# Antibody Fv designs against a ribosome-associated protein from Actinomycetes

Target: MRTVDLRPGEDSIRLGQLLKLVDAVPTGAQVKDVLVSGAVTVNGEPEERRGRQLRSGDVVSVEGHEDVRVR

Starting heavy (HC) and light (LC) variable domains, each numbered sequentially: VH: EVQLQQSGTVLARPGASVKMSCEASGYPFSNSVMHWLKKRPGQGLEWIGTIIVAVDVTSYNQRFKGKAKLTAVTSTSTAYMELSSLTNEDSAVYYCTRELDPEDDDEREFYWGQGTTLTVSS VL: DIQMTQTTSSLSASLGDRVTISCRASQDIFNDLTWYQQKPDGTVKLLIYYADNLQSGVPSRFSGSGSGTDYSLTISNLEQEDVANYFCQQDDLFRLTFGGGTKLEIK

All structures and binding effects here are computed, not measured.

## HC Glu103Tyr and LC Phe30Met

The starting design has no reliable pose, so neither HC Glu103 (CDR-H3) nor LC Phe30 (CDR-L1) has known contacts. The pair is classed as affinity-reducing in the prediction. The mutant's pose is also uncertain and offers no explanation.

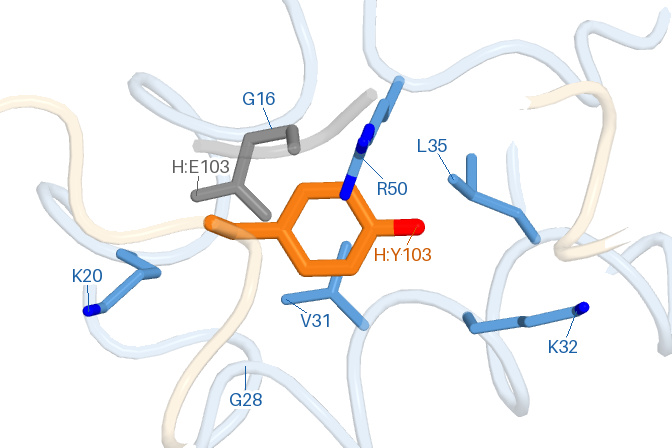
HC Glu103Tyr with target residues including Lys20, Lys32 and Arg50; close-ups show old side chains gray, new ones orange and target residues blue. The close-ups each come from a single predicted structure, whose polar contacts are dashed; only those that persist from model to model count as bonds in the text.

## HC Asp101Pro and LC Asp32Asn

These mutations remove a charge each from CDR-H3 and CDR-L1, at positions whose contacts are unknown. The modelled effect on binding is unfavorable. Again, there is no dependable pose to interpret.

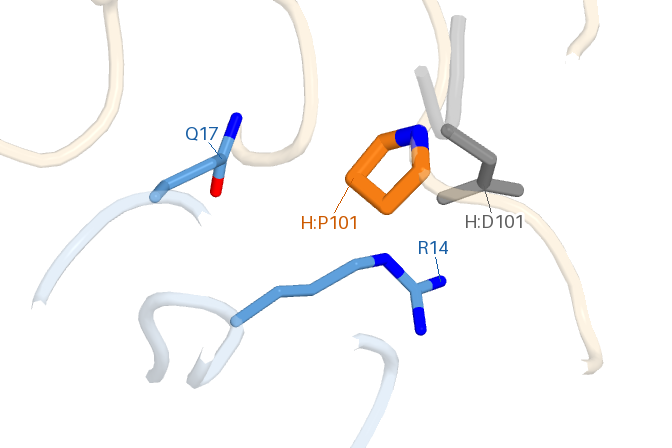
HC Asp101Pro with target Arg14 and Gln17.

## HC Asp104Tyr, HC Asp105Gly and LC Asp32Asn

Two CDR-H3 aspartates change along with LC Asp32, none with established partners. Predicted binding is down against the starting design. The placement remains unresolved, and so does the cause.

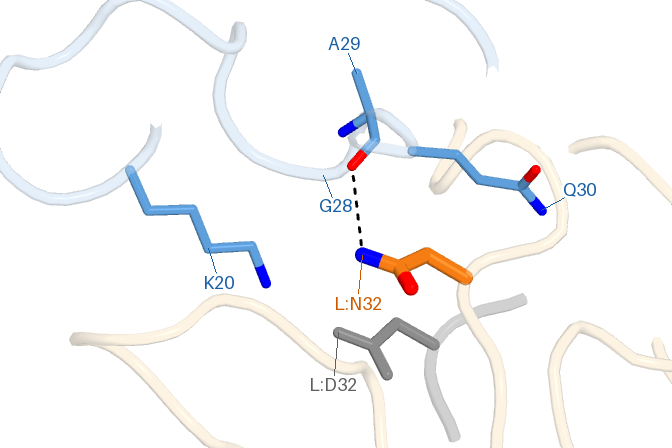
LC Asp32Asn with target Lys20, Gly28, Ala29 and Gln30.

## HC Asn31Tyr, HC Asp101Val and LC Phe30Leu

Three residues with undefined contacts change, in CDR-H1, CDR-H3 and CDR-L1. Engagement with the target likely fades. No trustworthy pose emerges, and the starting sequence remains the working design.

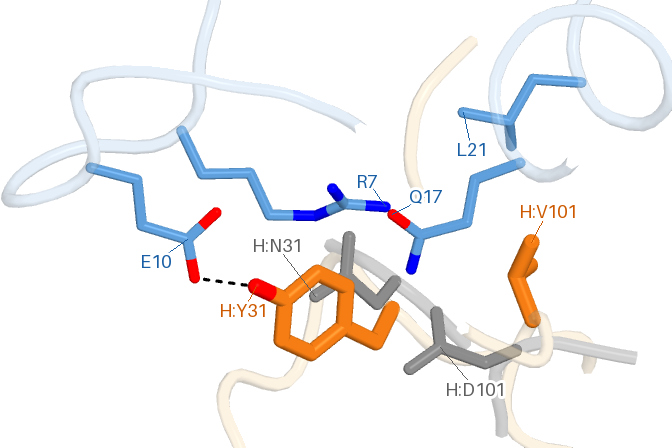
HC Asp101Val and HC Asn31Tyr with target Arg7, Glu10, Gln17 and Leu21, the old binder laid onto the new pose.

## HC Asp101Glu and LC Leu93His

One mutation lengthens a CDR-H3 acid and the other makes a CDR-L3 position polar; neither old residue has assignable contacts. My read is a large predicted gain in affinity, and this becomes the working design.

A defined pose now appears. HC Glu101 lies against target Arg14, Gly16 and Gln17 and forms a salt bridge with Arg50. LC His93 contacts target Lys20 and Pro26 and hydrogen-bonds to Asp23 and the Val25 backbone. Longer reach into a basic patch and a donor for Asp23 could both help, but their contributions cannot be separated.

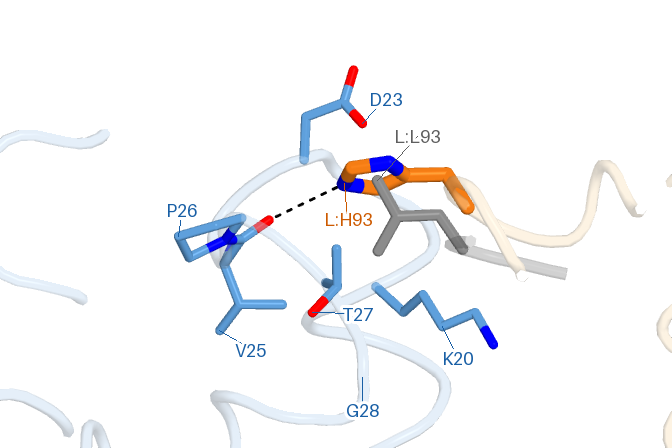
LC Leu93His with target Lys20, Asp23, Val25 and Pro26.

## HC Val53Gln, HC Glu101Arg and LC Phe94Gln

The HC Val53 backbone (CDR-H2) bonds to target Arg7, HC Glu101 pairs with target Arg50, and LC Phe94 (CDR-L3) rests on target Lys20 and Leu21. Under these mutations, predicted binding is far worse. The pose becomes uncertain. Placing arginine among target arginines is a plausible cause, as is losing the aromatic ring.

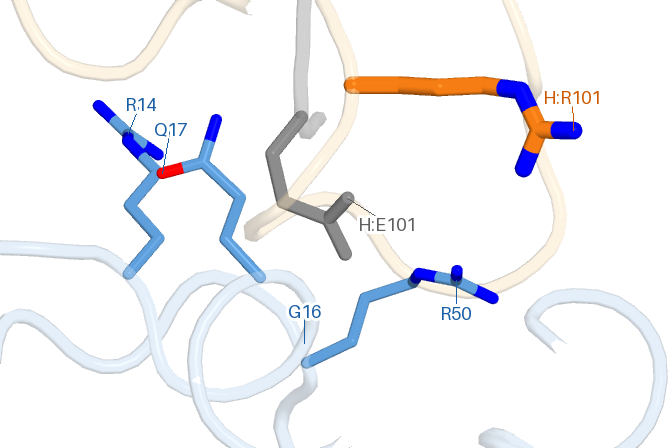
HC Glu101Arg, laid onto the earlier pose, with target Arg14, Gly16, Gln17 and Arg50.

## HC Asn31Tyr, LC Asp32Glu and LC His93Leu

The HC Asn31 backbone bonds to target Gln17, LC Asp32 to the target's Gly28 and Ala29 backbone, and LC His93 to target Asp23 and Val25. The prediction classes this mutant as strongly affinity-reducing.

HC Tyr31 keeps its backbone bond and adds target Arg14 and Gln53. However, LC Glu32 and Leu93 only graze the target, and LC Phe30 and Tyr50 lose contacts too. The missing LC hydrogen bonds probably outweigh what tyrosine adds.

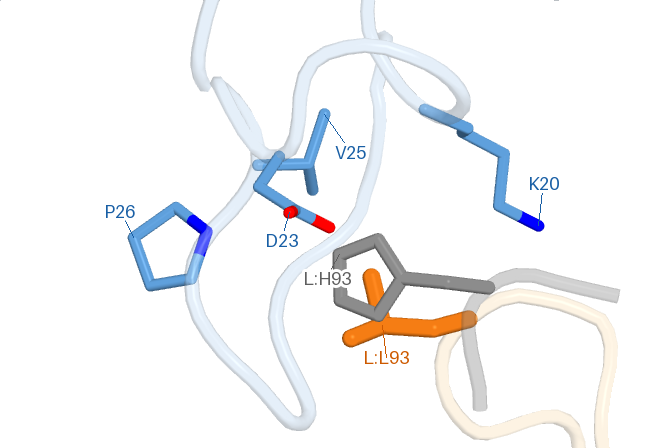
LC His93Leu with target Lys20, Asp23, Val25 and Pro26.

## LC Phe30Pro and LC Tyr50Phe

LC Phe30 covers target Pro26, Thr27 and Gln30, while LC Tyr50 (CDR-L2) lies over target Gly28 and Ala29 and hydrogen-bonds to Arg50. The modelled effect is favorable, and both mutations enter the working design.

LC Pro30 gives up target Pro26 but adds a backbone bond to Thr27. LC Phe50 keeps the ring contacts without the Arg50 bond, suggesting that the hydroxyl is dispensable. Proline may stiffen the loop, but several contacts disappear, so the gain is only partly explained.

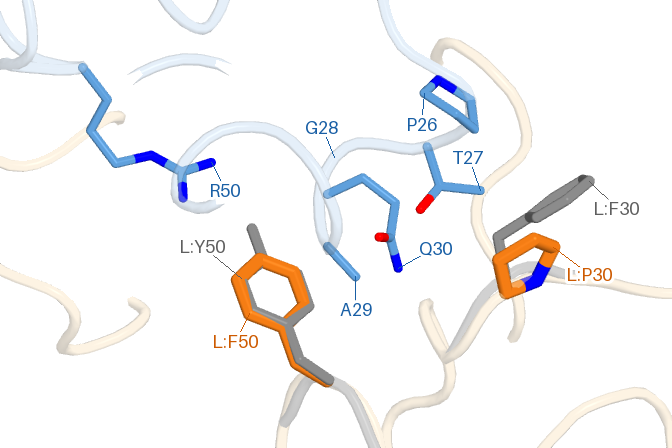
LC Phe30Pro and LC Tyr50Phe with target Pro26 through Gln30 and Arg50.

## HC Pro102Gln and HC Asp106Gln

In CDR-H3, Pro102 brushes target Arg14, Arg50 and Gly51, and Asp106 has no stable partner. Predicted binding is down against the working design. Neither glutamine makes a firm contact, and LC Pro30 loses its bond to target Gln30. Reduced rigidity or negative charge may matter, though the contacts say little.

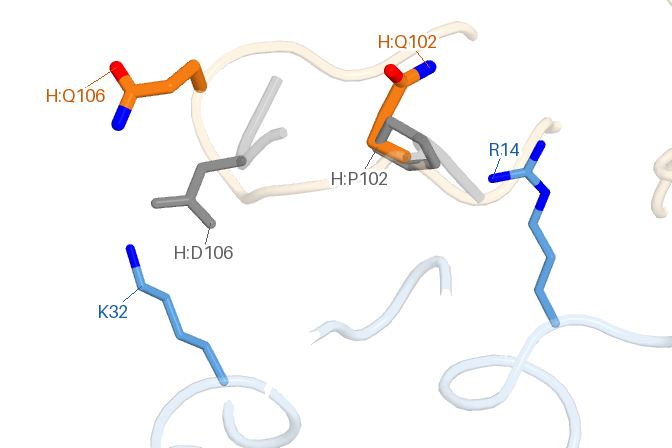
HC Pro102Gln and HC Asp106Gln with target Arg14 and Lys32.

## LC Pro30His and LC Phe94His

LC Pro30 makes backbone bonds to target Thr27 and Gln30, and LC Phe94 sits against target Gln17, Lys20 and Leu21. Engagement likely fades sharply.

LC His30 loses both bonds. LC His94 bonds to the target's Lys20 backbone but leaves Gln17 and Leu21, and the target's Lys20 salt bridge shifts from LC Asp91 to HC Glu101. A polar ring appears a poor substitute for nonpolar surface at one or both sites.

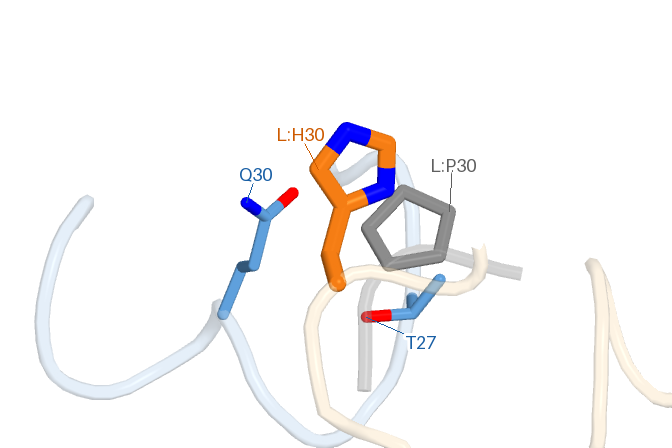
LC Pro30His with target Thr27 and Gln30.

## HC Asp104Met and LC Asp32Ile

HC Asp104 skims target Arg50, while LC Asp32 contacts target Thr27 and Ala29 and bonds to the Gly28 backbone. I read this as a large predicted loss in affinity.

HC Met104 reaches target Arg49, and CDR-H3 gains contacts with Arg50. LC Ile32 touches target Ala29 and Gln30 but cannot make the side-chain hydrogen bond, and LC Pro30 and Phe50 lose contacts. This suggests that LC Asp32 helps seat its neighbors.

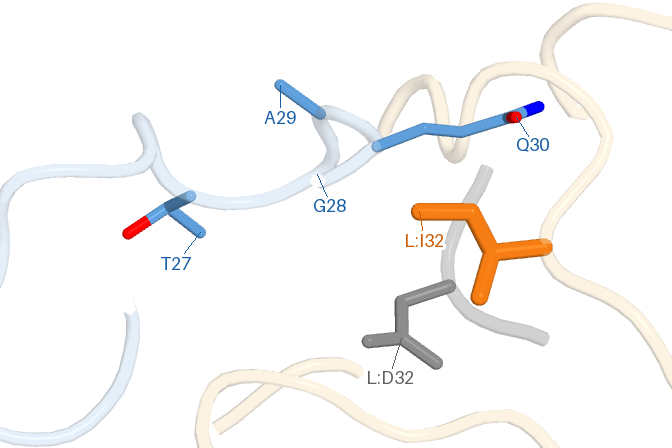
LC Asp32Ile with target Thr27 through Gln30.

## HC Pro102Asn, HC Glu103Asp and LC Asn31Asp

HC Glu103 forms a salt bridge with target Arg14; HC Pro102 and LC Asn31 (CDR-L1) are peripheral. Under these mutations, predicted binding is essentially unaffected, and the working design stays.

HC Asp103 trades target Arg14 for contact with Arg49 and a bond to the Gly51 backbone, perhaps an even exchange. The other two positions remain marginal.

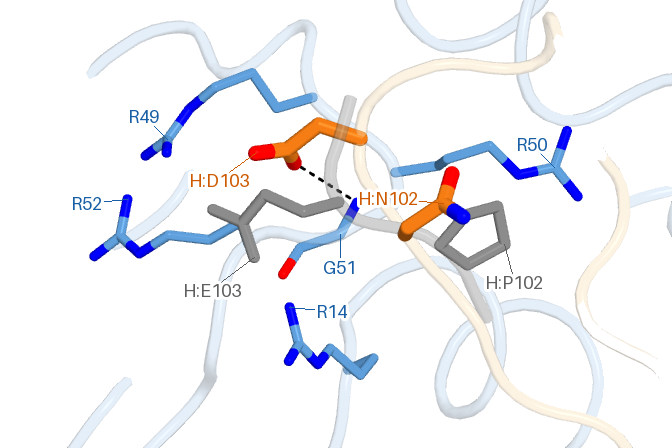
HC Glu103Asp and HC Pro102Asn with target Arg14 and Arg49 through Arg52.

## LC Asn31Gly and LC Phe50Gly

LC Asn31 lightly touches target Ala29 and Gln30, and LC Phe50 covers target Gly28 and Ala29. The computed classification is affinity-reducing. Neither glycine holds the target firmly, and LC Pro30 and Asp32 lose their bonds to target Thr27 and Gly28, respectively. The ring probably supports this whole patch, although added flexibility may also contribute.

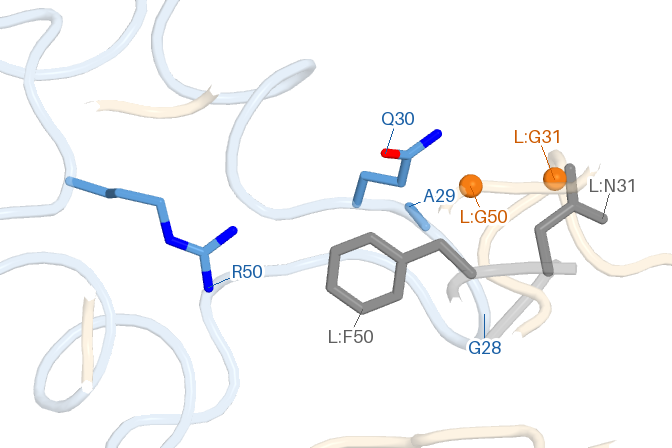
LC Phe50Gly and LC Asn31Gly with target Gly28, Ala29, Gln30 and Arg50.

## HC Arg108Tyr, LC Pro30Phe and LC His93Asn

HC Arg108 (CDR-H3) has no lasting contact. LC Pro30 bonds to target Thr27 and Gln30, and LC His93 to target Asp23 and Val25. The predicted effect is favorable, and all three mutations join the working design.

LC Asn93 preserves both hydrogen bonds, while the restored LC Phe30 keeps proline's bonds and regains target Pro26. HC Tyr108 only brushes target Lys20 and Arg50, but removing a positive charge near them may help. HC Glu101 now pairs with both, taking Lys20 from LC Asp91. No single mutation can be credited.

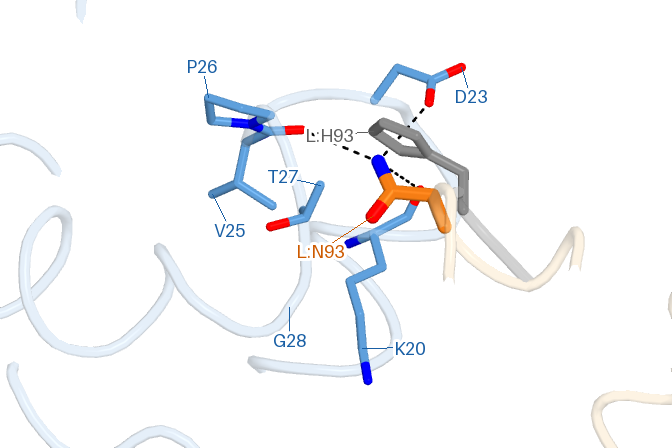
LC His93Asn with target Lys20, Asp23, Val25 and Pro26.

## HC Glu103Gly, LC Asp32Gln and LC Phe50Asn

HC Glu103 pairs with target Arg14, while LC Asp32 and Phe50 both engage target Gly28 and Ala29. Predicted binding is far down against the working design. The Arg14 salt bridge disappears, and both new LC residues reach only target Gln30. Weakening two separate patches probably accounts for the drop.

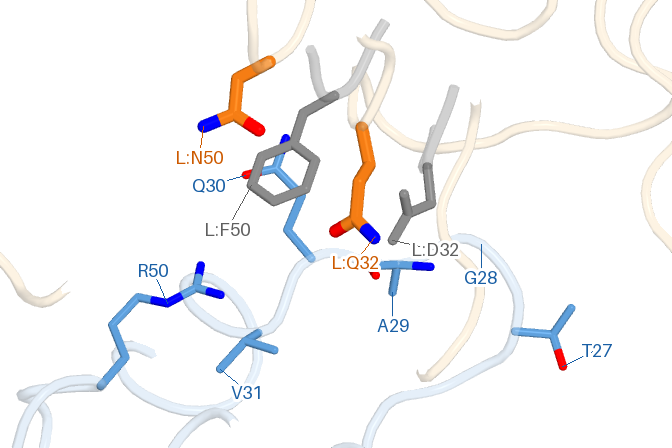
LC Asp32Gln and LC Phe50Asn with target Thr27 through Val31 and Arg50.

## HC Val53Ala, LC Phe50His and LC Asn93Asp

The HC Val53 backbone bonds to target Arg7, LC Phe50 covers target Gly28 and Ala29, and LC Asn93 bonds to target Asp23 and Val25. Engagement likely fades markedly.

HC Ala53 keeps its bond, and LC His50 retains only target Ala29. LC Asp93 loses both hydrogen bonds and puts a negative charge beside target Asp23, making repulsion the likeliest culprit.

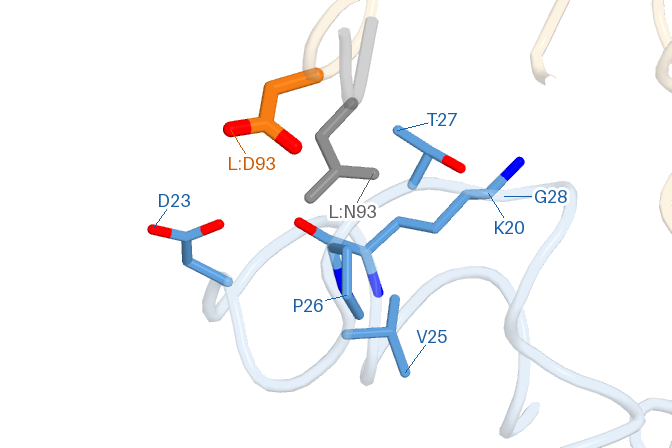
LC Asn93Asp with target Lys20, Asp23, Val25 and Pro26.

## HC Ile52Leu, HC Glu101Gln and LC Phe30Tyr

HC Ile52 (CDR-H2) touches target Leu21, HC Glu101 bridges target Lys20 and Arg50, and LC Phe30 spans target Pro26, Thr27 and Gln30. My read is a large predicted loss in affinity.

HC Leu52 keeps its contact, but HC Gln101 forfeits both salt bridges, and LC Tyr30 loses target Pro26 and both backbone bonds. Glutamine resembles glutamate in size, so the charge probably matters, though tyrosine may share the blame.

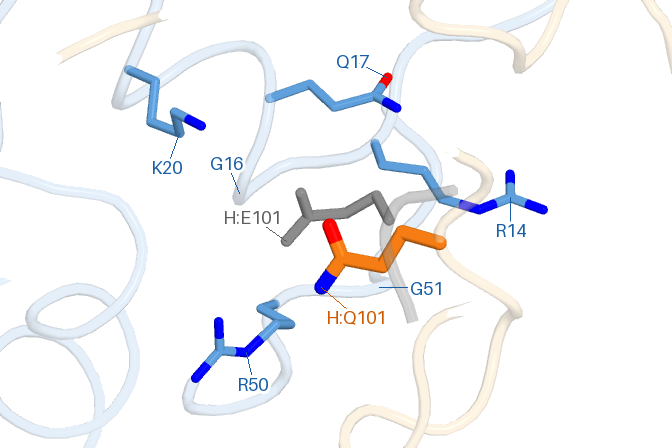
HC Glu101Gln with target Arg14, Gln17, Lys20 and Arg50.

## HC Asn31Tyr and HC Asp56Trp

The HC Asn31 backbone bonds to target Gln17, and HC Asp56 (CDR-H2) forms a salt bridge with target Arg7. Under this pair, predicted binding is far worse. No reliable pose remains. Replacing Arg7's acidic partner with a bulky ring is a plausible cause, but HC Tyr31 also appears only in designs that fare worse.

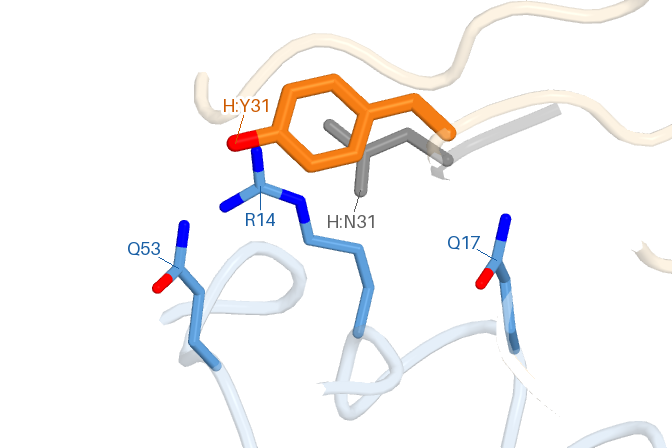
HC Asn31Tyr, laid onto the earlier pose, with target Arg14, Gln17 and Gln53.

## The final design

The best design carries HC Asp101Glu, HC Arg108Tyr, LC Tyr50Phe and LC Leu93Asn, with LC Phe30 restored. It is predicted to bind far better than the start, with a confidently modelled interface.

Final sequence: VH: EVQLQQSGTVLARPGASVKMSCEASGYPFSNSVMHWLKKRPGQGLEWIGTIIVAVDVTSYNQRFKGKAKLTAVTSTSTAYMELSSLTNEDSAVYYCTRELEPEDDDEYEFYWGQGTTLTVSS VL: DIQMTQTTSSLSASLGDRVTISCRASQDIFNDLTWYQQKPDGTVKLLIYFADNLQSGVPSRFSGSGSGTDYSLTISNLEQEDVANYFCQQDDNFRLTFGGGTKLEIK

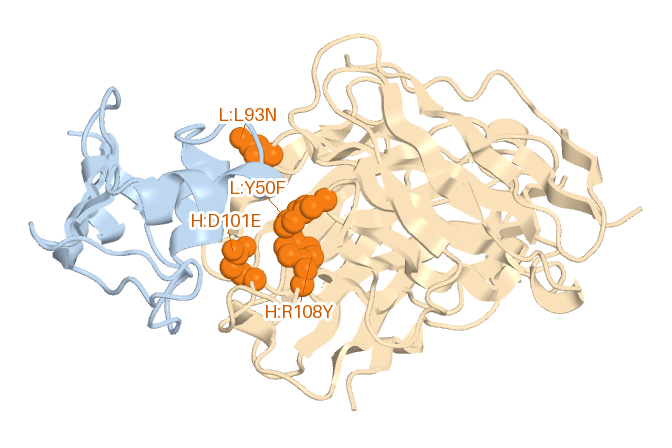
The final complex, target pale blue and binder pale orange, with side chains that differ from the start as orange spheres.

## What this target wants

The predictions favor acidic HC residues facing the target's basic ones: Glu101 for Lys20 and Arg50, Glu103 for Arg14, Asp56 for Arg7 and Asp106 for Lys32. HC 103 also appears to tolerate aspartate. Nonpolar HC Ile52, Val55 and Val57 cover target Leu6, Ile13 and Leu21, while HC Ser30 and Thr74 bond to target Glu10.

On the LC, they favor a neutral hydrogen-bond donor, asparagine or histidine, at 93 for target Asp23 and Val25. Short, acidic LC Asp32 suits the target's Gly28 and Ala29 backbone, with an aromatic ring at LC 50 alongside. Phenylalanine or proline fits LC 30, and LC Phe94 suits target Lys20 and Leu21.

The models argue against a neutral or positive residue at HC 101, an acid or leucine at LC 93, replacing LC Asp32, and small or polar substitutes for LC Phe50 and Phe94. Every design changes several residues at once, so each of these preferences is an inference.